Antibody variants against the sulfurtransferase TusA

The starting design was an antibody Fv modelled against the strands of TusA, a small sulfur carrier protein. All structures and changes in binding described here were computed, and none was checked by measurement.

Target sequence: MSEYTLDCLGEACPVPLMKTEKELEKLNVGDLLIVSIDHSCAMKNVPEWARAQGHNVEIEEVDDGEWEVVIEKTK

Starting design: VH: QVQLQESGPGLVKPSQTLSLTCSFSGFSLDYFGTSVGWIRQPSGKGLEWLAHIYRHDDKQYNPSLKSRLTISKDTSKNQVSLKITSVTAADTAVYFCARFNILKHSLDSWGQGTLVTVSS VL: DIQMTQSTSSLSASVGDRVTITCRASQSIRRRLNWYQQKPGKAVKLLIYWAKKLQSGVPSRFSGSGSGTDYTLTISSLQQEDFATYFCQQITVSSWTFGQGTKLEIK

Computed backbone of the complex, before any changes:
Amino acid sequence: MSEYTLDCLGEACPVPLMKTEKELEKLNVGDLLIVSIDHSCAMKNVPEWARAQGHNVEIEEVDDGEWEVVIEKTK
Amino acid sequence: QVQLQESGPGLVKPSQTLSLTCSFSGFSLDYFGTSVGWIRQPSGKGLEWLAHIYRHDDKQYNPSLKSRLTISKDTSKNQVSLKITSVTAADTAVYFCARFNILKHSLDSWGQGTLVTVSS
Amino acid sequence: DIQMTQSTSSLSASVGDRVTITCRASQSIRRRLNWYQQKPGKAVKLLIYWAKKLQSGVPSRFSGSGSGTDYTLTISSLQQEDFATYFCQQITVSSWTFGQGTKLEIK
């Protein structure tokens, strides 16, 4: 298992979701992708999409208006 | 609640293998956001990370020590073990195990540590 | 690899003092910075994670700040139980790097 980061600070929808999908395609099952987000629509859309794909997802607000979405690739 | 406890041999002769066990309760390694790892502290010195392990047997080792370290787990017993081969006096330290929490990116619970002395 | 430097190895202070402990990273760590308290014979305690977030059960007199390479732990009014060694730590996937520690001693 490896942990990878994706910086989406300053990026509005749909860019964070598009980048997340592309980065997950490169990873192996069991790898973690950590996505940094500061737009409220992406904070909702990225976890929702990843869960709908069957991945395990957690989200944490790490500063005011800044979140990290932790995605474990399951398939 | 969350508890971790180290057990070890107390005294090990040079060139032998040091074996340590971390027994924990109040959480499980079946959760992807958790790992258990080992940190040591020689007397009067700082903290040095050794290794940690995740639920899918994914392992990370301190590169400077990797050739001598083996981490393993027994999920059914809530145990994580560490072996250090070819020990010397430089391996004399207090050894801690700790839980890594991915959401905090931190070691949010630690054992009290166990002293291991390598006899000269 | 990233190095963490605590420039002060020992501080002397009195109960009621405001104390600041500093930690510098060799490169930016994006606030992935933890502070720990160590007392002899006791489990190490997480105080601060994400540079400024207070761990549950930690008194509000502890606070953290900083970004990029420079981070601080502040104790606003030192209490008897705060005499301990304090470590900063950065976290990456491949390495967990601690500062060398700052021992806070009673004056």
């Amino acid at each position: 298992m490896s942990e990878y980061t994706l910086d989406c600070l300053g990026e509005a929808c749909p860019v964070p979701l598009m980048k997340t999908e592309k980065e997950l395609e490169k990873l192996n099952v069991g790898d973690l992708l950590i996505v940094s987000i500061d737009h409220s629509c992406a904070m909702k859309n990225v976890p929702e999409w990843a869960r709908a794909q069957g991945h395990n997802v957690e989200i944490e607000e790490v500063d005011d208006g800044e979140w990290e979405v932790v995605i474990e690739k399951t398939k | 609640q969350v508890q971790l406890q180290e057990s070890g041999p107390g005294l090990v002769k040079p060139s032998q293998t040091l074996s340590l066990t971390c027994s924990f309760s109040g959480f499980s390694l079946d959760y992807f956001g958790t790992s258990v790892g080992w940190i040591r502290q020689p007397s009067g010195k700082g903290l040095e990370w050794l290794a940690h392990i995740y639920r899918h047997d994914d392992k990370q080792y301190n590169p400077s020590l990797k050739s001598r370290l083996t981490i393993s787990k027994d999920t059914s017993k809530n145990q994580v073990s560490l072996k250090i081969t070819s020990v010397t006096a430089a391996d004399t330290a207090v050894y801690f195990c700790a839980r890594f929490n991915i959401l905090k990116h931190s070691l949010d619970s630690w054992g009290q540590g166990t002293l291991v002395t390598v006899s000269s | 690899d990233i190095q963490m430097t605590q420039s002060t190895s020992s501080l002397s202070a009195s109960v009621g003092d405001r104390v600041t402990i500093t930690c510098r990273a060799s490169q930016s760590i994006r606030r992935r910075l933890n502070w720990y308290q160590q007392k002899p014979g006791k489990a190490v305690k997480l105080l601060i994670y994400w540079a400024k977030k207070l761990q549950s059960g930690v008194p509000s007199r502890f606070s953290g700040s900083g970004s990029g390479t420079d981070y601080t732990l502040t104790i606003s009014s030192l209490q008897q139980e705060d005499f301990a060694t304090y470590f900063c730590q950065q976290i990456t996937v491949s390495s967990w790097t601690f500062g060398q520690g700052t021992k806070l001693e009673i004056k």

Numbering runs sequentially along each chain; antibody residues are marked heavy or light, and all others belong to the target. Light Arg30, Arg31, Arg32, Lys52 and Lys53 formed salt bridges across an acidic target surface. Heavy Phe32 lay against target Leu32, Asn56, Glu58 and Glu72, while heavy CDR-H2 met target Met1. Each round began from the best design so far, called the parent sequence.

1. Heavy p.His105Ser replaced a hydrogen-bond partner of target Glu3, and light p.Thr92Ser changed a residue with no steady contact. Predicted binding was greatly reduced. No reliable pose emerged; serine may have been too short to reach Glu3, although either edit could have been responsible.

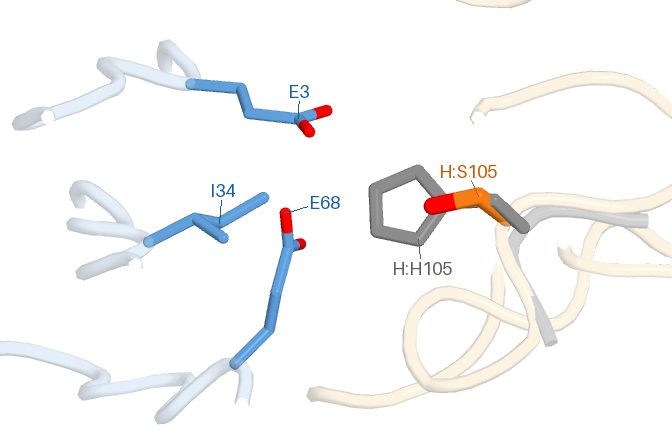
Heavy p.His105Ser is shown with the old side chain gray, the new one orange, and target Glu3, Ile34 and Glu68 blue. Dashes in these pictures mark polar contacts in a single prediction; the text goes by what most predictions agree on, which may be fewer bonds.

2. Heavy p.Phe32Arg altered the ring lying on target Leu32 and its neighbours, and light p.Trp50Lys the ring on Val62 and Glu68. The pair was expected to reduce affinity sharply. The antibody could not be placed confidently, suggesting that flexible cations substituted poorly for aromatic packing, even on an acidic surface.

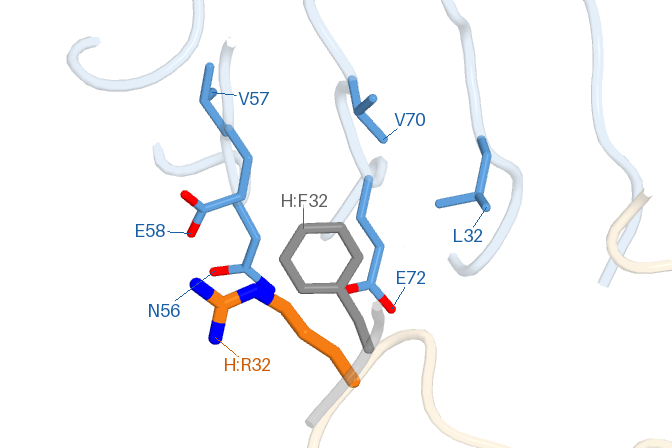
Heavy p.Phe32Arg is shown with target Leu32, Asn56, Glu58 and Glu72.

3. Heavy p.Tyr31Glu replaced a residue hydrogen-bonded to target Glu58, and light p.Val93Ile enlarged one resting on Glu3. Predicted binding was reduced. The pose was uncertain, but a new carboxylate near Glu58 could have been repelled.

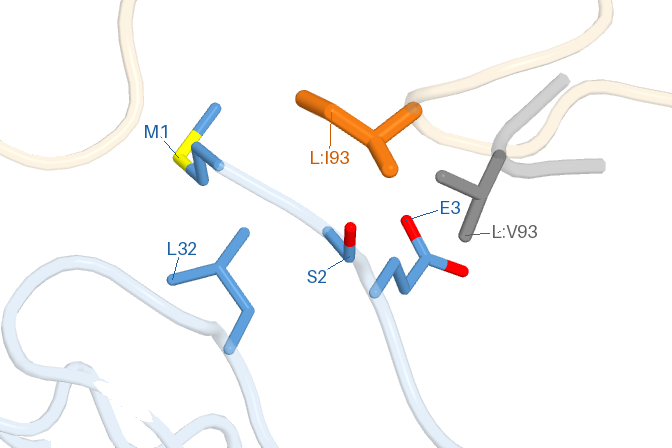
Light p.Val93Ile is shown with target Met1, Ser2, Glu3 and Leu32.

4. Light p.Arg31Ile replaced a salt-bridge partner of target Asp63 and Glu66, while light p.Val93Arg changed the residue against Glu3. Predicted binding was essentially unchanged, and the parent sequence stayed. Light Ile31 touched Val62, and light Arg93 touched Glu3 and Leu32, so added packing may have offset the lost bridges.

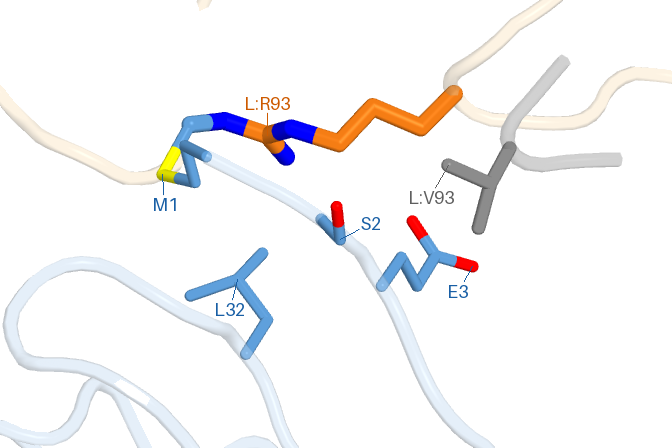
Light p.Val93Arg appears beside target Glu3 and Leu32.

5. Heavy p.Phe32Ile removed the ring beside target Asn56 and Glu58, and light p.Arg32Gln removed the charge paired with Glu3 and Glu68. Together they were expected to reduce affinity greatly. With no dependable pose, lost packing and lost charge pairing both remained plausible causes.

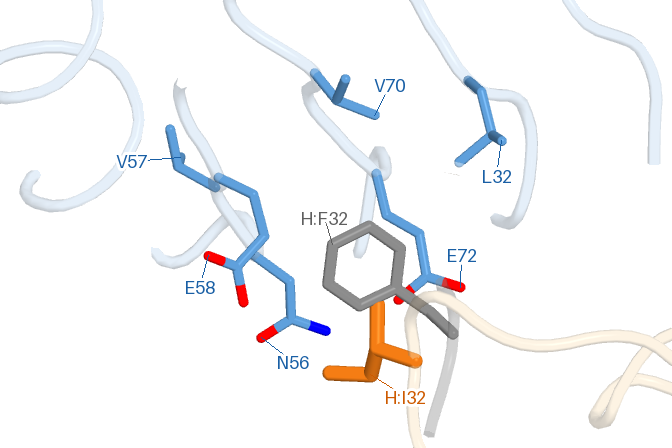
Heavy p.Phe32Ile is overlaid on the earlier design's pose, with target Leu32, Asn56, Glu58 and Glu72.

6. Heavy p.His56Tyr changed a residue grazing target Glu72, and heavy p.His105Arg one hydrogen-bonded to Glu3. Predicted binding was about the same, and neither edit was kept. Heavy Tyr56 met Gly30 and Glu72, while heavy Arg105 only brushed Ile34 and Glu68. Heavy Tyr54 picked up a hydrogen bond to Glu3, perhaps compensating for the lost one.

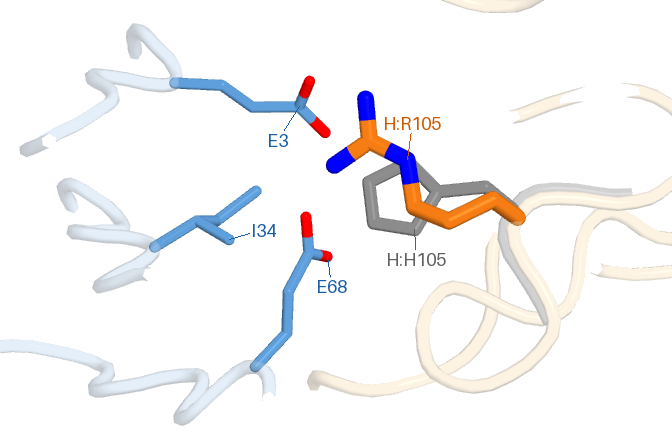
Heavy p.His105Arg appears with target Glu3, Ile34 and Glu68.

7. Light p.Arg32Asn replaced the arginine bridging target Glu3 and Glu68, and light p.Val93Tyr the valine against Glu3. Predicted binding was strongly reduced, and no trustworthy pose was found. As in round 5, losing the charge may have mattered, though the bulky tyrosine could also have crowded Glu3.

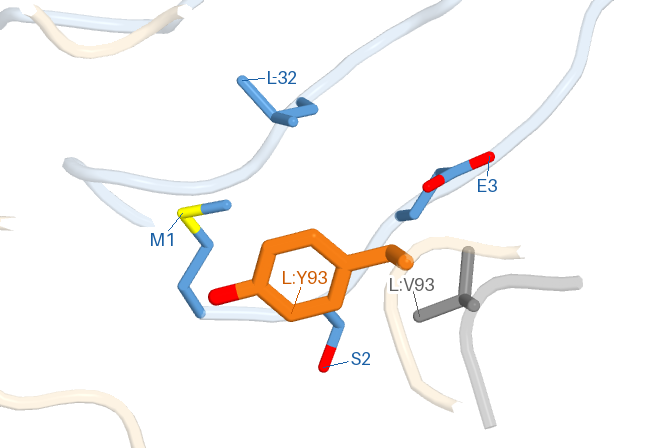
Light p.Val93Tyr is drawn with target Met1, Ser2, Glu3 and Leu32.

8. Light p.Ile29Asp changed a residue without steady target contact, and light p.Arg31His one paired with target Asp63 and Glu66. The combination was expected to enhance affinity greatly and became the parent sequence. Light Asp29 also stayed off the target, light His31 hydrogen-bonded to Glu66, heavy Phe32 reached Val57, and the light Val93 backbone bonded to Glu3. These modest changes did not explain so large a gain; the loop may have settled differently.

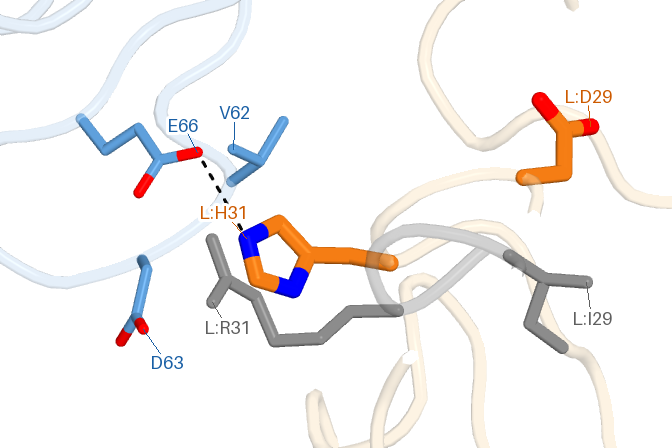
Light p.Arg31His and p.Ile29Asp are shown with target Val62, Asp63 and Glu66.

9. Heavy p.Phe32Trp enlarged the ring on target Leu32, Asn56, Val57, Glu58 and Glu72, and heavy p.Gln60Phe replaced a residue skimming Met1. Predicted binding was improved, and both edits were carried forward. Heavy Trp32 traded Leu32 for Val70, and heavy Phe60 rested on Met1. Broader nonpolar contact probably outweighed losses elsewhere, including the bridge from light Arg32 to Glu68.

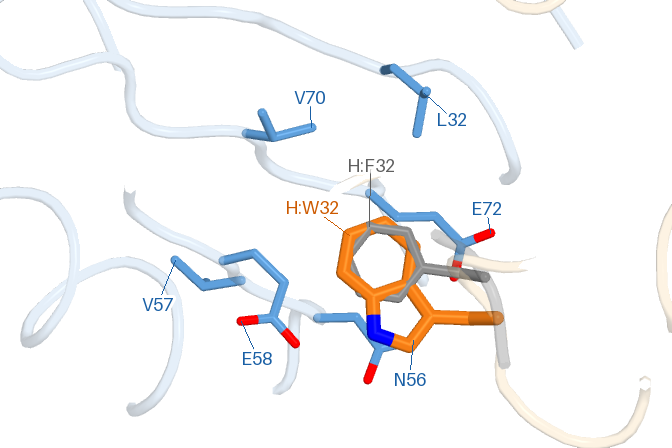
Heavy p.Phe32Trp appears with target Leu32, Asn56, Val57, Glu58, Val70 and Glu72.

10. Heavy p.Ile102Lys changed a residue against target Val70, and heavy p.His105Asn one bonded to Glu3. These edits were expected to reduce affinity. Heavy Lys102 kept Val70 and formed a salt bridge with Glu3, but heavy Asn105 made no steady contact and light Val93 lost its backbone bond. The new bridge apparently did not repay those losses or the cost of placing charge beside a nonpolar residue.

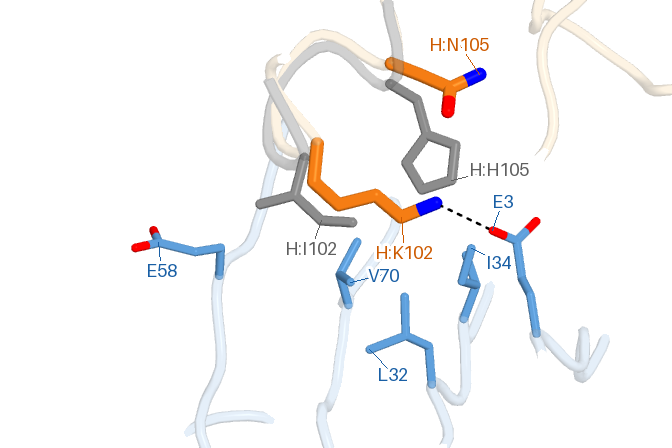
Heavy p.Ile102Lys and p.His105Asn are drawn with target Glu3, Leu32, Ile34 and Val70.

11. Heavy p.Arg55Asn replaced a residue by then only grazing target Asn56 and Glu72, and light p.Lys52His one salt-bridged to Asp63. Predicted binding was greatly reduced. Heavy Asn55 had no stable partner, and light His52 hydrogen-bonded to the Val62 backbone. Giving up positive charge at both sites likely weakened attraction to this acidic face.

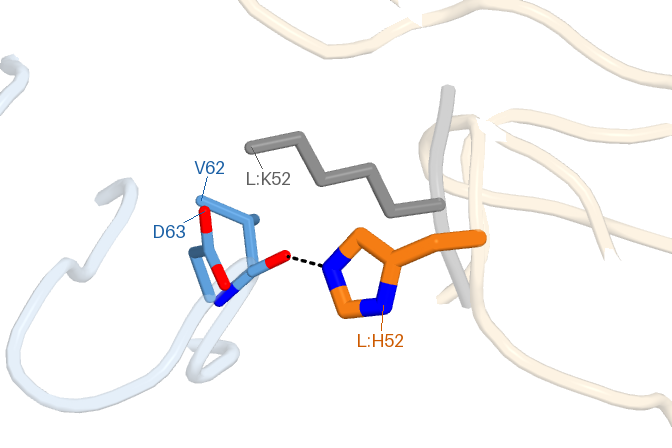
Light p.Lys52His is shown beside target Val62 and Asp63.

12. Heavy p.Trp32Phe shrank the ring that reached target Val70. Light p.Arg30Asp reversed the charge of a residue that bridged Asp7, Glu66 and Glu68 and also contacted Leu9 and Ser36. The pair was expected to reduce affinity sharply. Heavy Phe32 lost Val70, light Asp30 made no steady contact, and light His31 lost Glu66. Repulsion between carboxylates may have compounded the poorer packing.

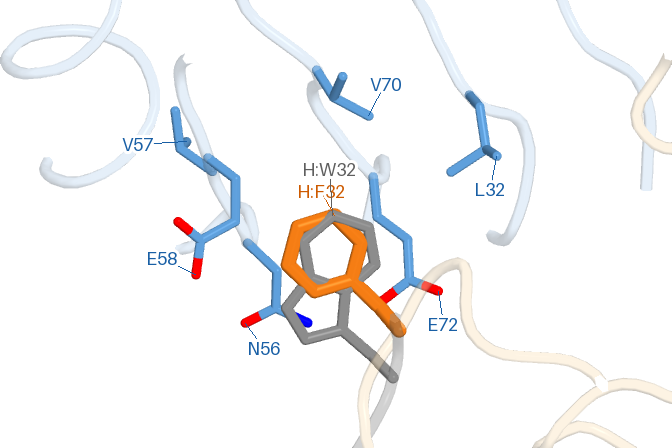
Heavy p.Trp32Phe is shown with target Asn56, Val57, Glu58, Val70 and Glu72.

13. Heavy p.Trp32Arg replaced the ring spanning target Asn56 to Glu58, Val70 and Glu72. Light p.Lys53Tyr replaced a residue that bridged Glu60, bonded to the Glu61 backbone and touched Val62. Predicted binding was strongly reduced. No reliable pose remained, echoing round 2, though neither round isolated the arginine.

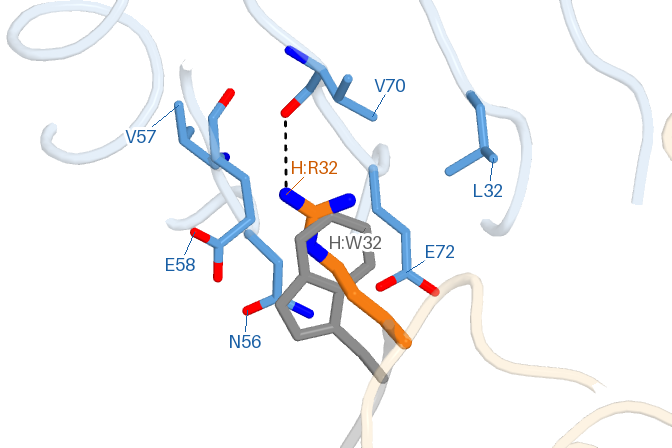
Heavy p.Trp32Arg appears with target Asn56, Glu58, Val70 and Glu72.

14. Heavy p.Trp32Tyr changed that same ring, and light p.Arg32Pro replaced a residue bridging target Glu3 and touching Ile34. The edits were expected to reduce affinity greatly. Heavy Tyr32 hydrogen-bonded to Glu58 and the Val57 backbone but lost Val70; light Pro32 kept only Ile34. The new polar bonds seemingly could not replace the lost packing and charge, and proline may have strained the loop.

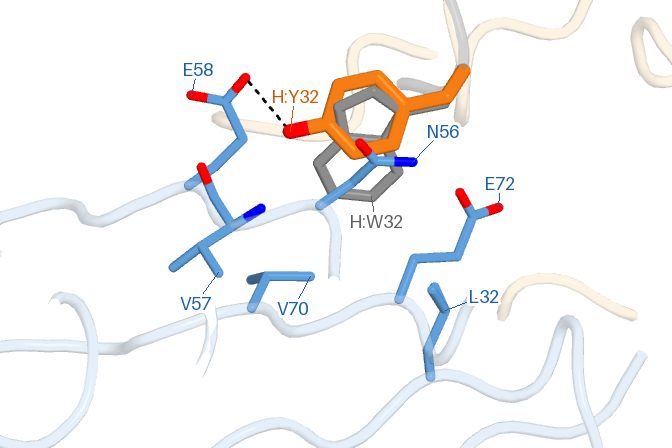
Heavy p.Trp32Tyr is drawn with target Val57, Glu58 and Val70.

15. Heavy p.Tyr31Trp replaced a hydrogen-bond partner of target Glu58, and heavy p.Tyr54Leu a ring against Met1. Predicted binding was reduced. Both new side chains touched the same partners, but the hydrogen bond disappeared, as did contacts from heavy Asp58 and light Val93 to the target's N-terminal residues. Either loss could have contributed.

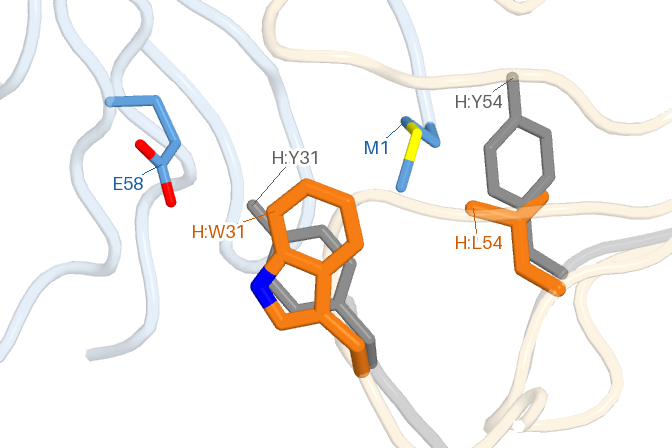
Heavy p.Tyr31Trp and p.Tyr54Leu appear with target Met1 and Glu58.

16. Light p.Arg30Ser shortened the residue bridging target Asp7, Glu66 and Glu68, and light p.His31Arg replaced the one hydrogen-bonded to Glu66. Predicted binding was improved, and both edits were kept. Light Ser30 rested on Thr5, light Arg31 took over the bridges to Glu66 and Glu68, and heavy Leu103 gained Glu58 and Ile59. An arginine at either light position may have sufficed to pair with those glutamates.

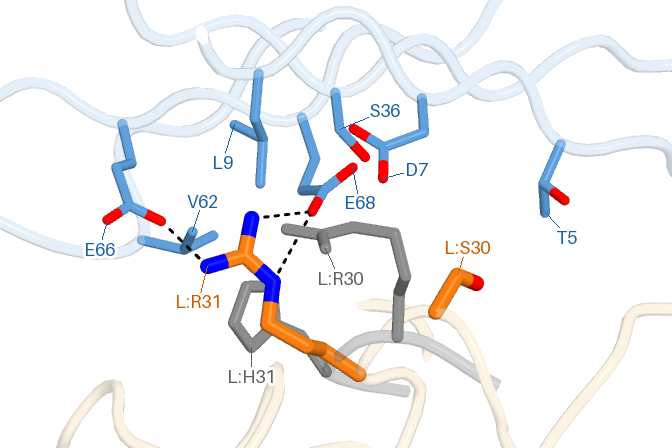
Light p.His31Arg and p.Arg30Ser are shown with target Thr5, Asp7, Glu66 and Glu68.

The round 16 design was the best overall, with a confidently modelled interface and predicted binding greatly improved over the start. It carried heavy p.Phe32Trp and p.Gln60Phe and light p.Ile29Asp and p.Arg30Ser; light position 31 had returned to arginine.

Final design: VH: QVQLQESGPGLVKPSQTLSLTCSFSGFSLDYWGTSVGWIRQPSGKGLEWLAHIYRHDDKFYNPSLKSRLTISKDTSKNQVSLKITSVTAADTAVYFCARFNILKHSLDSWGQGTLVTVSS VL: DIQMTQSTSSLSASVGDRVTITCRASQSDSRRLNWYQQKPGKAVKLLIYWAKKLQSGVPSRFSGSGSGTDYTLTISSLQQEDFATYFCQQITVSSWTFGQGTKLEIK

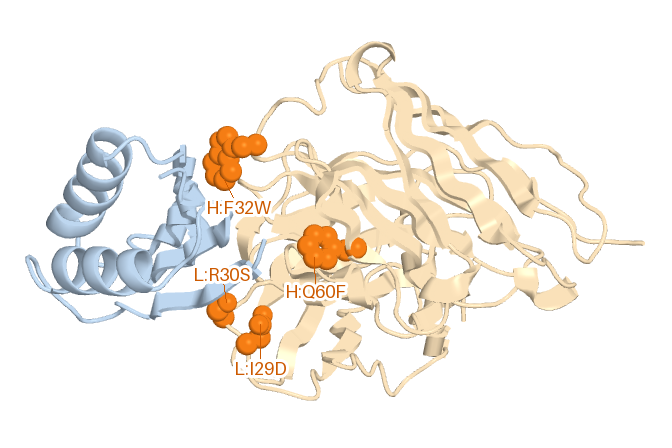
The final complex is shown with the target pale blue, the antibody pale orange, and side chains that differ from the start as orange spheres.

The predictions favored aromatic and aliphatic packing on the TusA strands, although paired edits left each residue's share uncertain. Heavy Trp32 covered target Leu32, Asn56 to Glu58, Val70 and Glu72, and light Trp50 covered Ile34, Val62, Glu68 and Val70. Heavy Ile102 added contact with Val70, and the rings of heavy Tyr54 and Phe60 met Met1.

Around that packing, they favored cations and hydrogen-bond donors facing the target's acids: light Arg31 at Glu66 and Glu68, light Arg32 and heavy His105 at Glu3, light Lys52 at Asp63, and heavy Tyr31 at Glu58. Small, neutral serine was acceptable at light position 30 with arginine beside it. The predictions disfavored variants that lost the ring at heavy position 32, lost the charge at light position 32 or 52, or placed a carboxylate at heavy position 31 or light position 30.